# Fitting a minibinder to ADP-ribose pyrophosphatase

This site on ADP-ribose pyrophosphatase from Bacillota poses a mixed chemical problem. An exposed strand edge offers backbone hydrogen bonds, aromatic and aliphatic side chains form a greasy patch along it, and charges of both signs lie close by. A binder has to cover the patch while accommodating the polar groups around it.

The target sequence is: MRRDNLVQEWSAGGIIFYGERVLVLSNHRGDTVFPKGHLEVGETPEQAALREVEEEAGIRPEIVSPLGTTEYEFYLPVDRTRRHKTVHWYLMKARDAVVKCDGYEIRSGRYISVTEALRLLTYDLDREKLNMAQEVWLRNRNIN

The starting minibinder, 69 residues long, is: MKPRYPPWVRSRHDPATGIYYVLAQDSNGDIYEFSGRGSAKDLIHALLDEYGDDLSDSIKAEFERVLAQ

Co-folded model of the target and the binder:
Amino acid sequence: MRRDNLVQEWSAGGIIFYGERVLVLSNHRGDTVFPKGHLEVGETPEQAALREVEEEAGIRPEIVSPLGTTEYEFYLPVDRTRRHKTVHWYLMKARDAVVKCDGYEIRSGRYISVTEALRLLTYDLDREKLNMAQEVWLRNRNIN
Amino acid sequence: MKPRYPPWVRSRHDPATGIYYVLAQDSNGDIYEFSGRGSAKDLIHALLDEYGDDLSDSIKAEFERVLAQ
Repeated sequence: MRRDNLVQEWSAGGIIFYGERVLVLSNHRGDTVFPKGHLEVGETPEQAALREVEEEAGIRPEIVSPLGTTEYEFYLPVDRTRRHKTVHWYLMKARDAVVKCDGYEIRSGRYISVTEALRLLTYDLDREKLNMAQEVWLRNRNIN
Repeated sequence: MKPRYPPWVRSRHDPATGIYYVLAQDSNGDIYEFSGRGSAKDLIHALLDEYGDDLSDSIKAEFERVLAQ
């Protein structure tokens, strides 16, 4: 079957809160995004998410909970393969508001209100994940 | 030598599943297919972000034109 021939690709990323503010990054194209990147060999999605957040934003947050996945399929003519891409998302808590971006793919990062992030985020699916993340964040803050 | 083609992007939304399908052709005639939840613009942004180095210059320009609309 065609799906048996799909190349699977995995990425992981984080939606990081400090207080009531959420971290957003500005990439080299000017998109407002969350930190994420590809899994390396032998990594779990949790390990990849934490590594990518540290690489892109210079912080070492704690994972609070999973937030599910986003999924895409692509056909790329350069290698004539069909790819299924899964991004694992995690809600995270930062210890402070310090951000140090790597300067390569990510030009800046800052903590902003959820309302402003919902307005500025480039992708509709990122806004959807942020809404889920905020609901979980507020619930966990009240319990713990 | 491959014939030159005007680049194009087309999209279709399946309301029963919520999945967008995007089909595009670059000036070399190479076909790109992508699909997923979210809008067609979300898919184009994701492709540029994740695979920009794998895209020809003509299809990147056409994607940028579509995103500006």

Every structure and binding outcome here is an in silico prediction, not a measurement.

At the start, the binder's third strand pairs with the backbone of target Glu73 and Tyr75, while its first helix lies across target Tyr72, Phe74 and Tyr123. Each step edits the parent sequence, meaning the best design so far, and is compared with it. Edits carry forward only when the variant ranks better.

## 1. I31V

Q: Binder Ile31, in the third strand, only grazes target Tyr75 and Pro77. What does I31V do?

A: The ranking is essentially unchanged. Valine brushes the same residues, so the missing methyl group probably contributes little.

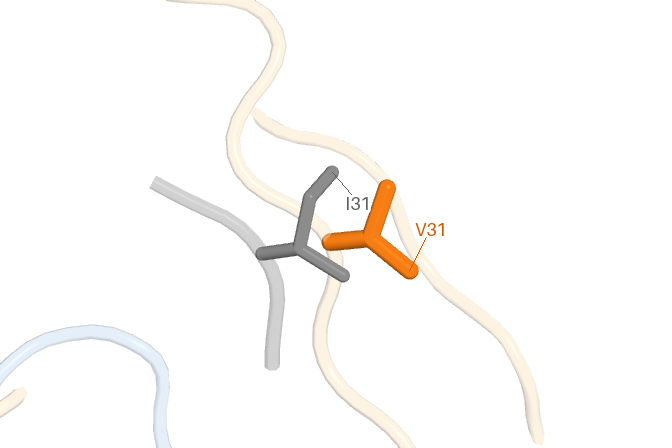
I31V, with the old side chain gray and the new one orange; target residues, blue in other close-ups, are too distant to be drawn. Each close-up shows one of several predicted models, with close polar atoms joined by dashes; the text follows the consensus of the predictions, so the two can differ.

## 2. I31M and E33V

Q: Binder Glu33 pairs backbones with target Tyr75, rests against it, and forms a salt bridge with target Arg82. How does E33V fare alongside I31M, at the lightly engaged position just tested?

A: The variant is a poorer predicted binder. It has no reliable modelled placement, so its contacts cannot explain the result. Valine cannot form a salt bridge, which is a plausible cost, but either edit could be responsible.

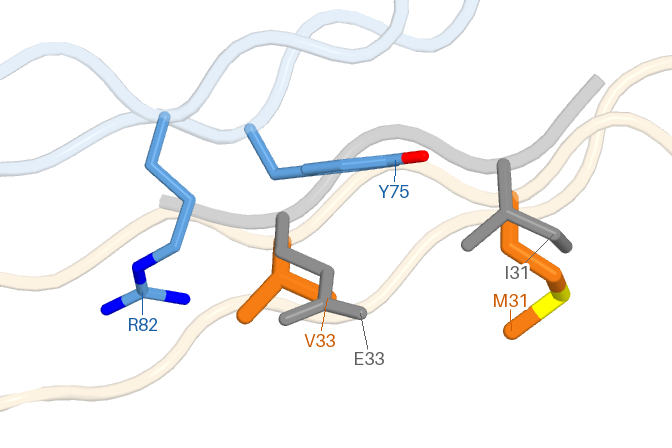
E33V and I31M, with target Tyr75 and Arg82.

## 3. F34M

Q: Binder Phe34, in the third strand, lies against target Phe74. What happens when F34M exchanges its ring for a flexible thioether chain?

A: The design ranks far better and becomes the parent sequence. Met34 still meets target Phe74, and the helix contacts shift: binder Ala46 reaches that ring too, and binder Asp42 meets target Leu125, though binder Glu50 loses its salt bridge to target Lys36. A more pliable side chain may let strand and helix settle together around the ring.

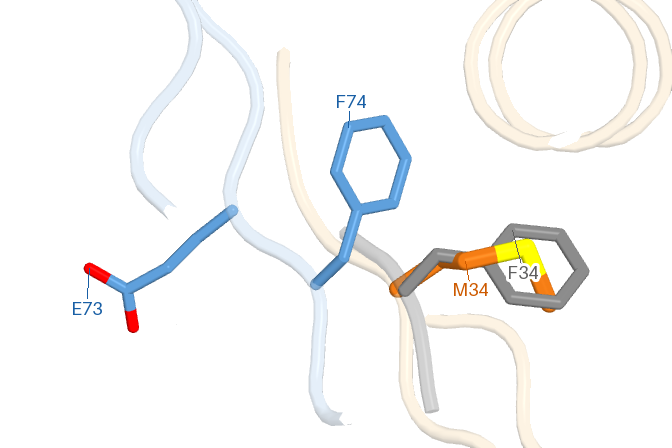
F34M, with target Glu73 and Phe74.

## 4. D42L

Q: Binder Asp42, in the first helix, touches target Tyr123, Asp124 and Leu125. It hydrogen bonds to the backbone of the latter two, despite the nearby negative charge of Asp124. What is the effect of D42L?

A: The predicted effect is negative. Leucine contacts target Tyr72 and Leu125, but its side chain cannot hydrogen bond. Those bonds seem worth more than the added hydrophobic contact and relief from repulsion.

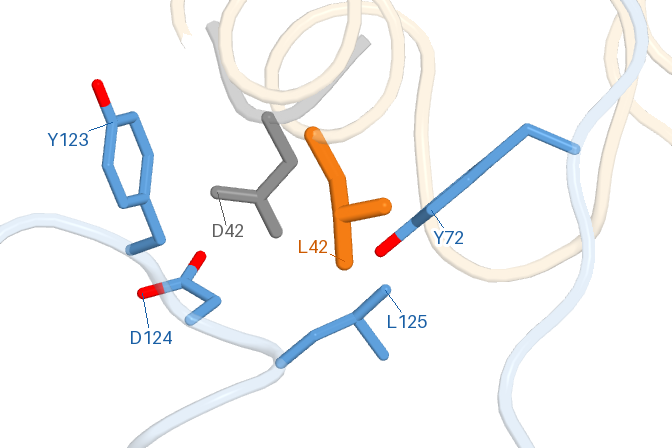
D42L, with target Tyr72, Tyr123, Asp124 and Leu125.

## 5. M34W and L47I

Q: Binder Met34 in the strand and Leu47 in the helix both press on target Phe74. How do M34W and L47I fare together?

A: They are predicted to destabilize the complex greatly. No dependable bound structure emerges. Tryptophan may crowd the target's ring, consistent with the preference for methionine over phenylalanine, but its effect cannot be separated from that of isoleucine.

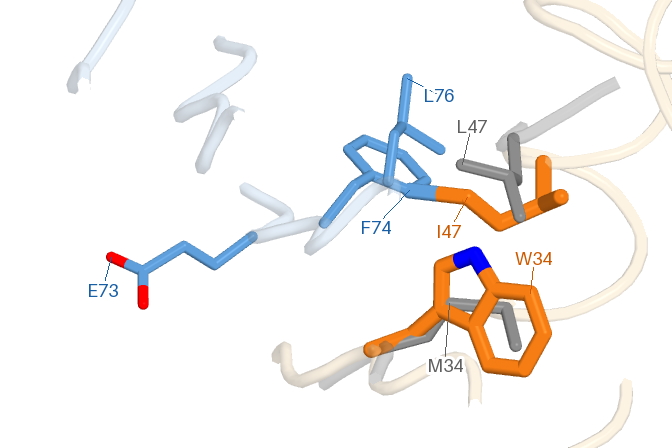
M34W and L47I, with target Glu73, Phe74 and Leu76.

## 6. L47Y

Q: What if L47Y alone replaces binder Leu47, putting an aromatic ring next to target Phe74?

A: The variant ranks about level with the parent sequence. Tyr47 touches target Phe74, Tyr75 and Leu76 and hydrogen bonds to the Tyr75 backbone. There appears to be room for it, but the contacts do not explain why no gain follows.

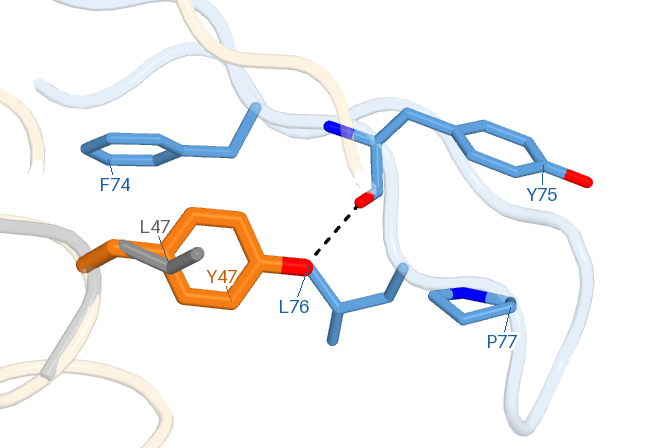
L47Y, with target Phe74, Tyr75, Leu76 and Pro77.

## 7. D42L and L55I

Q: Binder Asp42 bonds to the backbone of target Asp124 and Leu125, while binder Leu55, in a loop, skims target Leu76. What comes of pairing D42L with L55I?

A: This pair ranks worse. Leu42 contacts only target Leu125, and Ile55 has no lasting contact with the target. D42L is unfavorable alone, so it may well account for the decline.

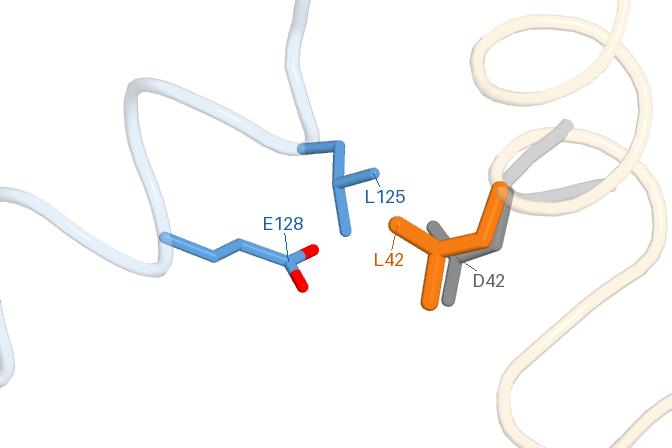
D42L, with the old binder laid onto the new pose and target Leu125 and Glu128 drawn.

## 8. G36K and A46V

Q: Binder Gly36, in the third strand, sits just within reach of target Glu71, and binder Ala46, in the helix, touches target Tyr72 and Phe74. What follows from enlarging both with G36K and A46V?

A: The result is a much poorer predicted binder, whose position on the target is uncertain. Lysine may not fit the space or backbone shape that glycine allows, though this step cannot assign the loss to either edit.

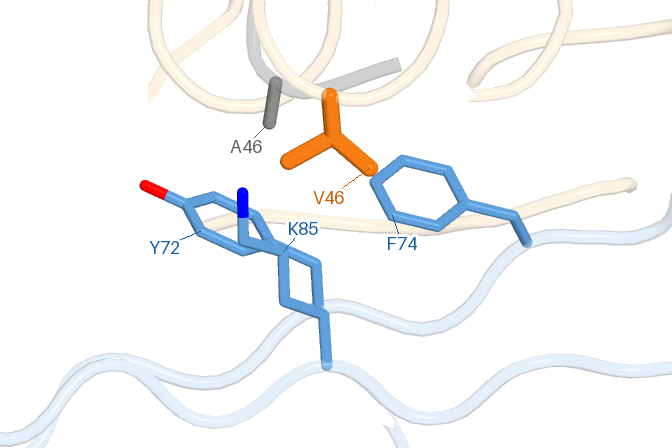
A46V, with the variant laid onto the earlier design's pose and target Tyr72, Phe74 and Lys85 drawn.

## 9. D54M

Q: Binder Asp54, in a loop, makes glancing contact with target Leu76 and Val78. How does the hydrophobic edit D54M compare?

A: The predicted effect is neutral. Methionine lies against target Leu76, Val78 and Arg83. Perhaps restraining a flexible side chain on a loop costs about as much as this packing returns.

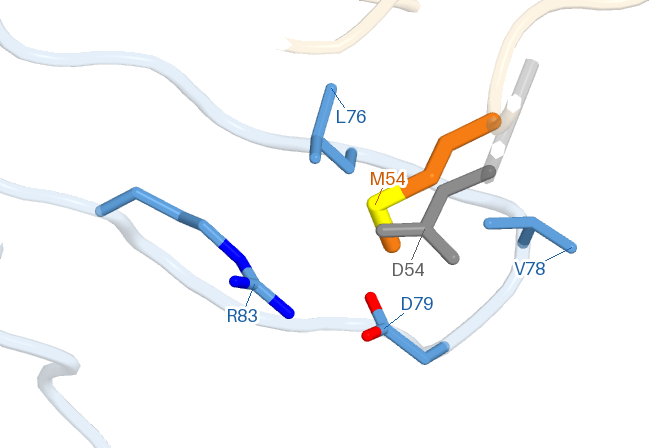
D54M, with target Leu76, Val78, Asp79 and Arg83.

## 10. Y32F and G38P

Q: Binder Tyr32, in the third strand, rests on target Pro77, and binder Gly38, in a loop, scarcely reaches target Leu125. What do Y32F and G38P do?

A: Together they are predicted to destabilize the complex. Phe32 keeps the contact with target Pro77, and Pro38 meets target Asp124 and Leu125. However, binder Asp42 loses its packing against target Leu125, and binder His45 its hydrogen bond to target Tyr123. A rigid proline may disturb the adjoining helix, though the missing hydroxyl could also matter.

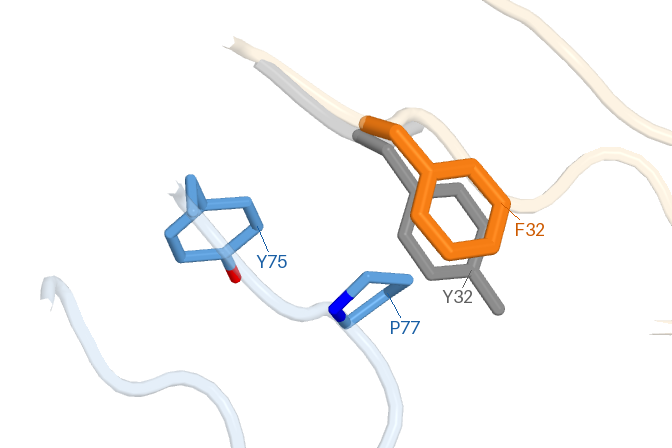
Y32F, with target Tyr75 and Pro77.

## 11. S35K

Q: Binder Ser35 pairs its backbone with that of target Glu73. What happens when S35K puts a positive charge beside this acid?

A: Predicted binding stays about the same. Lysine keeps the backbone bond and leans on target Glu73 without forming a salt bridge. The position probably contributes mainly through its backbone.

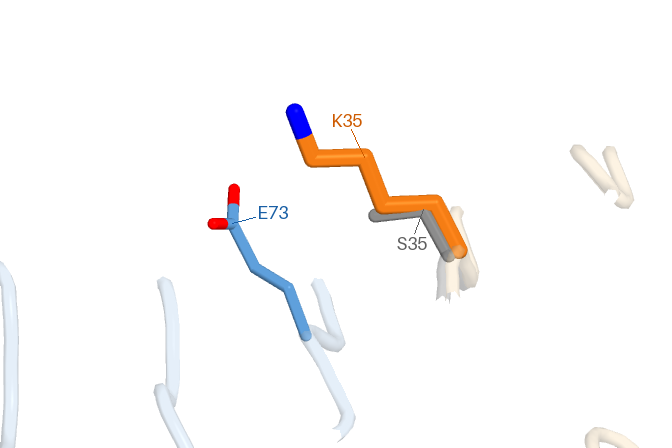
S35K, with target Glu73.

## 12. A46H

Q: Binder Ala46 offers just a methyl group to target Tyr72 and Phe74. How does A46H rank?

A: It roughly ties with the parent sequence. Histidine keeps those contacts, hydrogen bonds to target Tyr72 and reaches target Tyr123. Elsewhere, target Lys36 switches its salt bridge from binder Asp49 to Glu50, and binder Asp42 stops packing against target Leu125, so gains and losses may cancel.

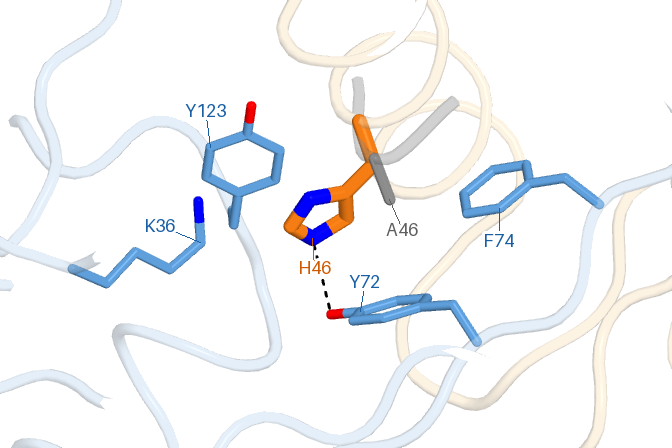
A46H, with target Lys36, Tyr72, Phe74 and Tyr123.

## 13. M34Y and D42L

Q: Binder Met34 contacts target Phe74, and binder Asp42 bonds to the target backbone at Asp124 and Leu125. What is the effect of M34Y with D42L?

A: The predicted effect is strongly negative, and the binder cannot be placed with confidence. The drop exceeds that of D42L alone, suggesting that an aromatic ring at binder position 34 adds a penalty.

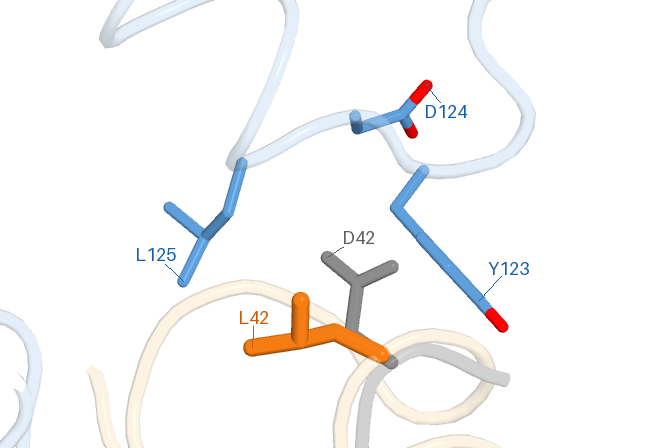
D42L, with target Tyr123, Asp124 and Leu125.

## 14. I31V

Q: Binder Ile31 still only brushes target Tyr75 and Pro77. What does I31V do now that the parent sequence carries Met34?

A: Again the ranking hardly moves. Valine makes the same faint contacts, as expected of a position at the margin of the interface.

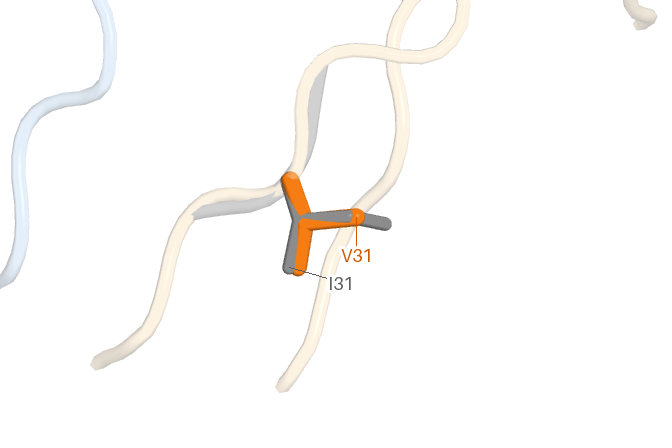
I31V, with no target residue near enough to be drawn.

## 15. D42H and D54E

Q: Binder Asp42 engages the target from Tyr123 to Leu125, while binder Asp54 grazes target Leu76 and Val78. How do D42H and D54E fare?

A: The variant is a comparable predicted binder. His42 touches target Leu125 without the former hydrogen bonds, and Glu54 forms a salt bridge with target Arg83, though near the like charge of target Asp79. The bridge may offset a loss, or histidine may simply suit this polar spot better than leucine does.

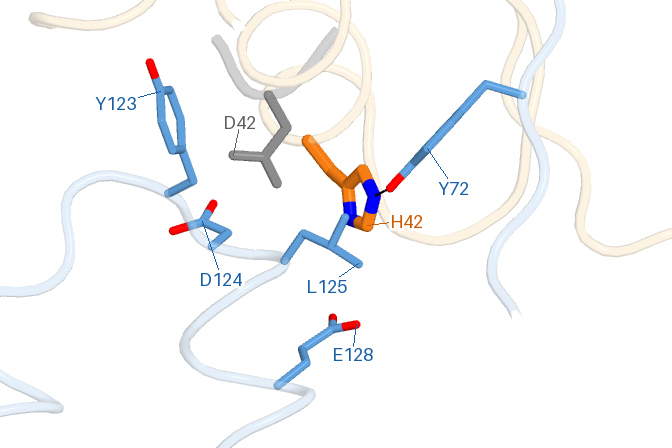
D42H, with target Tyr72, Tyr123, Asp124, Leu125 and Glu128.

## 16. E33V and S35N

Q: Binder Glu33 and Ser35 pair with target Tyr75 and Glu73, and the glutamate also bridges to target Arg82. What do E33V and S35N change?

A: The design ranks worse. Backbone pairing survives at both positions, but the salt bridge is gone. Since binder position 35 tolerates lysine and both variants containing E33V decline, the lost bridge is the likelier cause, although E33V is not tested alone.

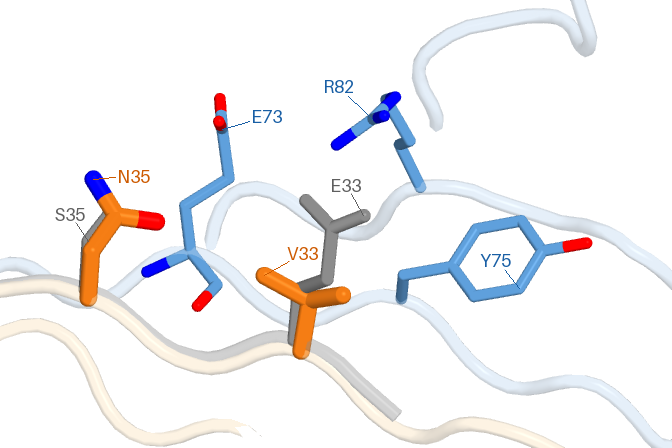
E33V and S35N, with target Glu73, Tyr75 and Arg82.

## 17. H45I and E50S

Q: In the helix, binder His45 touches and hydrogen bonds to target Tyr123. Binder Glu50 bonds to target His38 and bridges to target Lys85, close to the like charge of target Glu9. What follows from H45I and E50S?

A: Predicted stability is little changed. Ile45 still lies against target Tyr123, and Ser50 hydrogen bonds to target Lys85. Reduced repulsion may help balance the lost polar contacts.

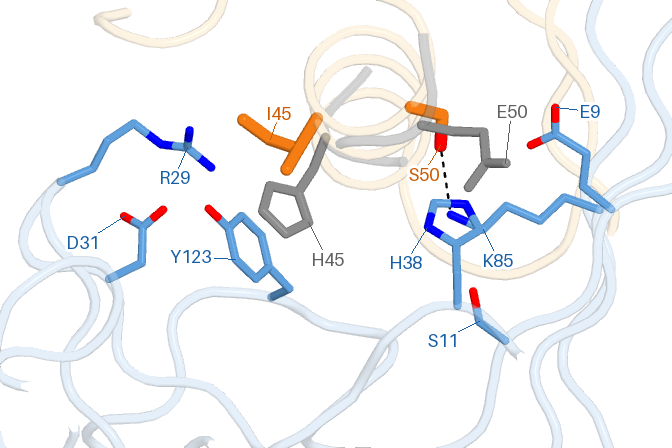
E50S and H45I, with target Glu9, Ser11, Arg29, Asp31, His38, Lys85 and Tyr123.

## 18. Y32Q

Q: Binder Tyr32 sits against target Pro77. What happens when Y32Q replaces its ring with an amide?

A: The variant ranks far worse. Glutamine hydrogen bonds to the backbone of target Tyr75 but gives up the proline contact. Aromatic rings pack well against proline, and the new bond apparently cannot replace that interaction.

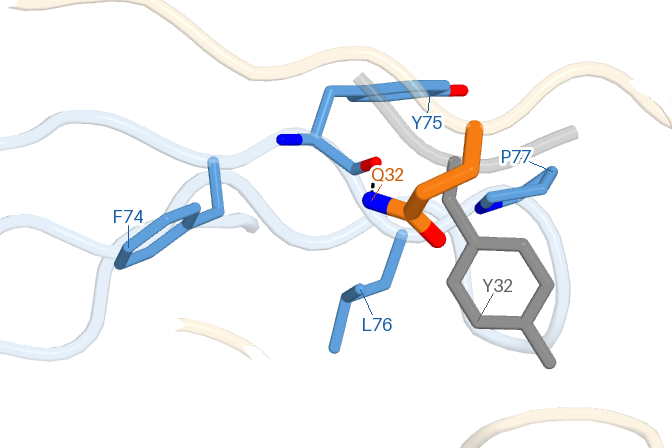
Y32Q, with target Phe74, Tyr75, Leu76 and Pro77.

## 19. A46V and D54K

Q: Binder Ala46 touches target Tyr72 and Phe74, and binder Asp54 lightly meets target Leu76 and Val78. How do A46V and D54K fare together?

A: They are predicted to stabilize the complex greatly, and both carry forward. Val46 nestles among target Tyr72, Phe74 and Tyr123, with its backbone hydrogen bonded to Tyr123. Lys54 lies along target Leu76 and Val78 and forms a salt bridge with target Asp79, despite nearby Arg83. Binder Ser39 and His45 also gain hydrogen bonds to target Asp124 and Asp31, respectively.

Fuller packing and the new charge pair may both help, but neither edit is isolated. Valine's fit here does point toward G36K as the trouble in step 8.

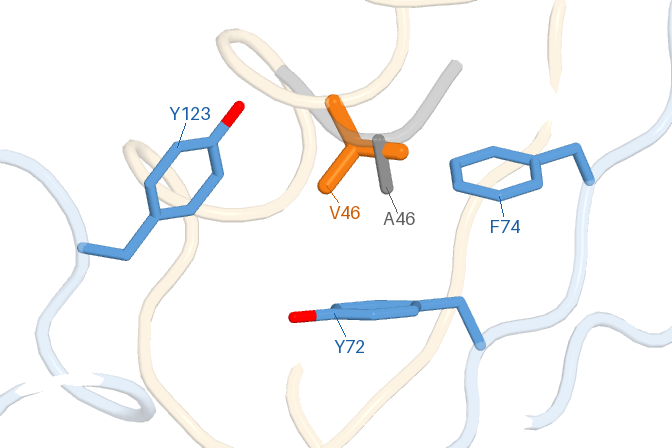
A46V, with target Tyr72, Phe74 and Tyr123.

## What this target wants

The best design overall carries F34M, A46V and D54K. It ranks far better than the start, and its interface is predicted with confidence.

Its sequence is: MKPRYPPWVRSRHDPATGIYYVLAQDSNGDIYEMSGRGSAKDLIHVLLDEYGDKLSDSIKAEFERVLAQ

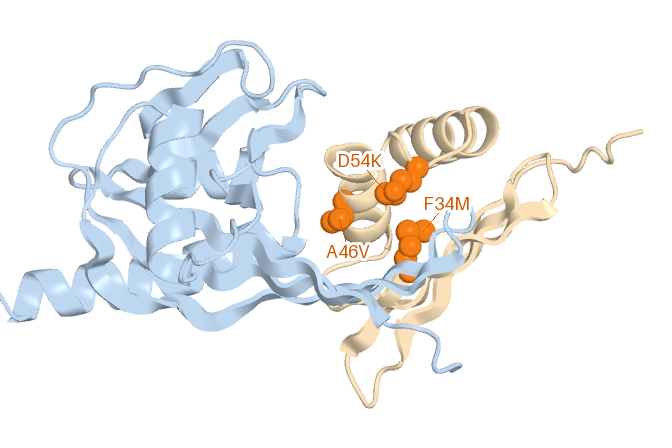
The whole final complex, with the target pale blue, the binder pale orange and the side chains that differ from the start as orange spheres.

The predictions favor a binder strand whose backbone pairs with target Tyr75 and Glu73 through positions 33 and 35. Along it, they prefer tyrosine at 32 against target Pro77, flexible methionine at 34 against target Phe74, and probably glutamate at 33 for target Arg82.

On the binder's helix, they favor aspartate over leucine at 42, beside the backbone of target Asp124 and Leu125. Hydrophobic side chains at binder positions 43, 46 and 47 cover target Tyr72 and Phe74, and the best-ranked combination joins valine at 46 with lysine at loop position 54, near target Asp79. Binder positions 31, 35, 45, 47 and 50 each tolerate some change without a predicted gain.

In the binder, the predictions argue against glutamine at 32, leucine at 42 and aromatic bulk at 34. On the weaker evidence of paired edits, they also disfavor valine at 33, lysine at 36 and proline at 38. Extra contacts alone often leave the ranking unchanged, so what they appear to reward is a close fit around the target's aromatic patch with the neighboring polar anchors intact.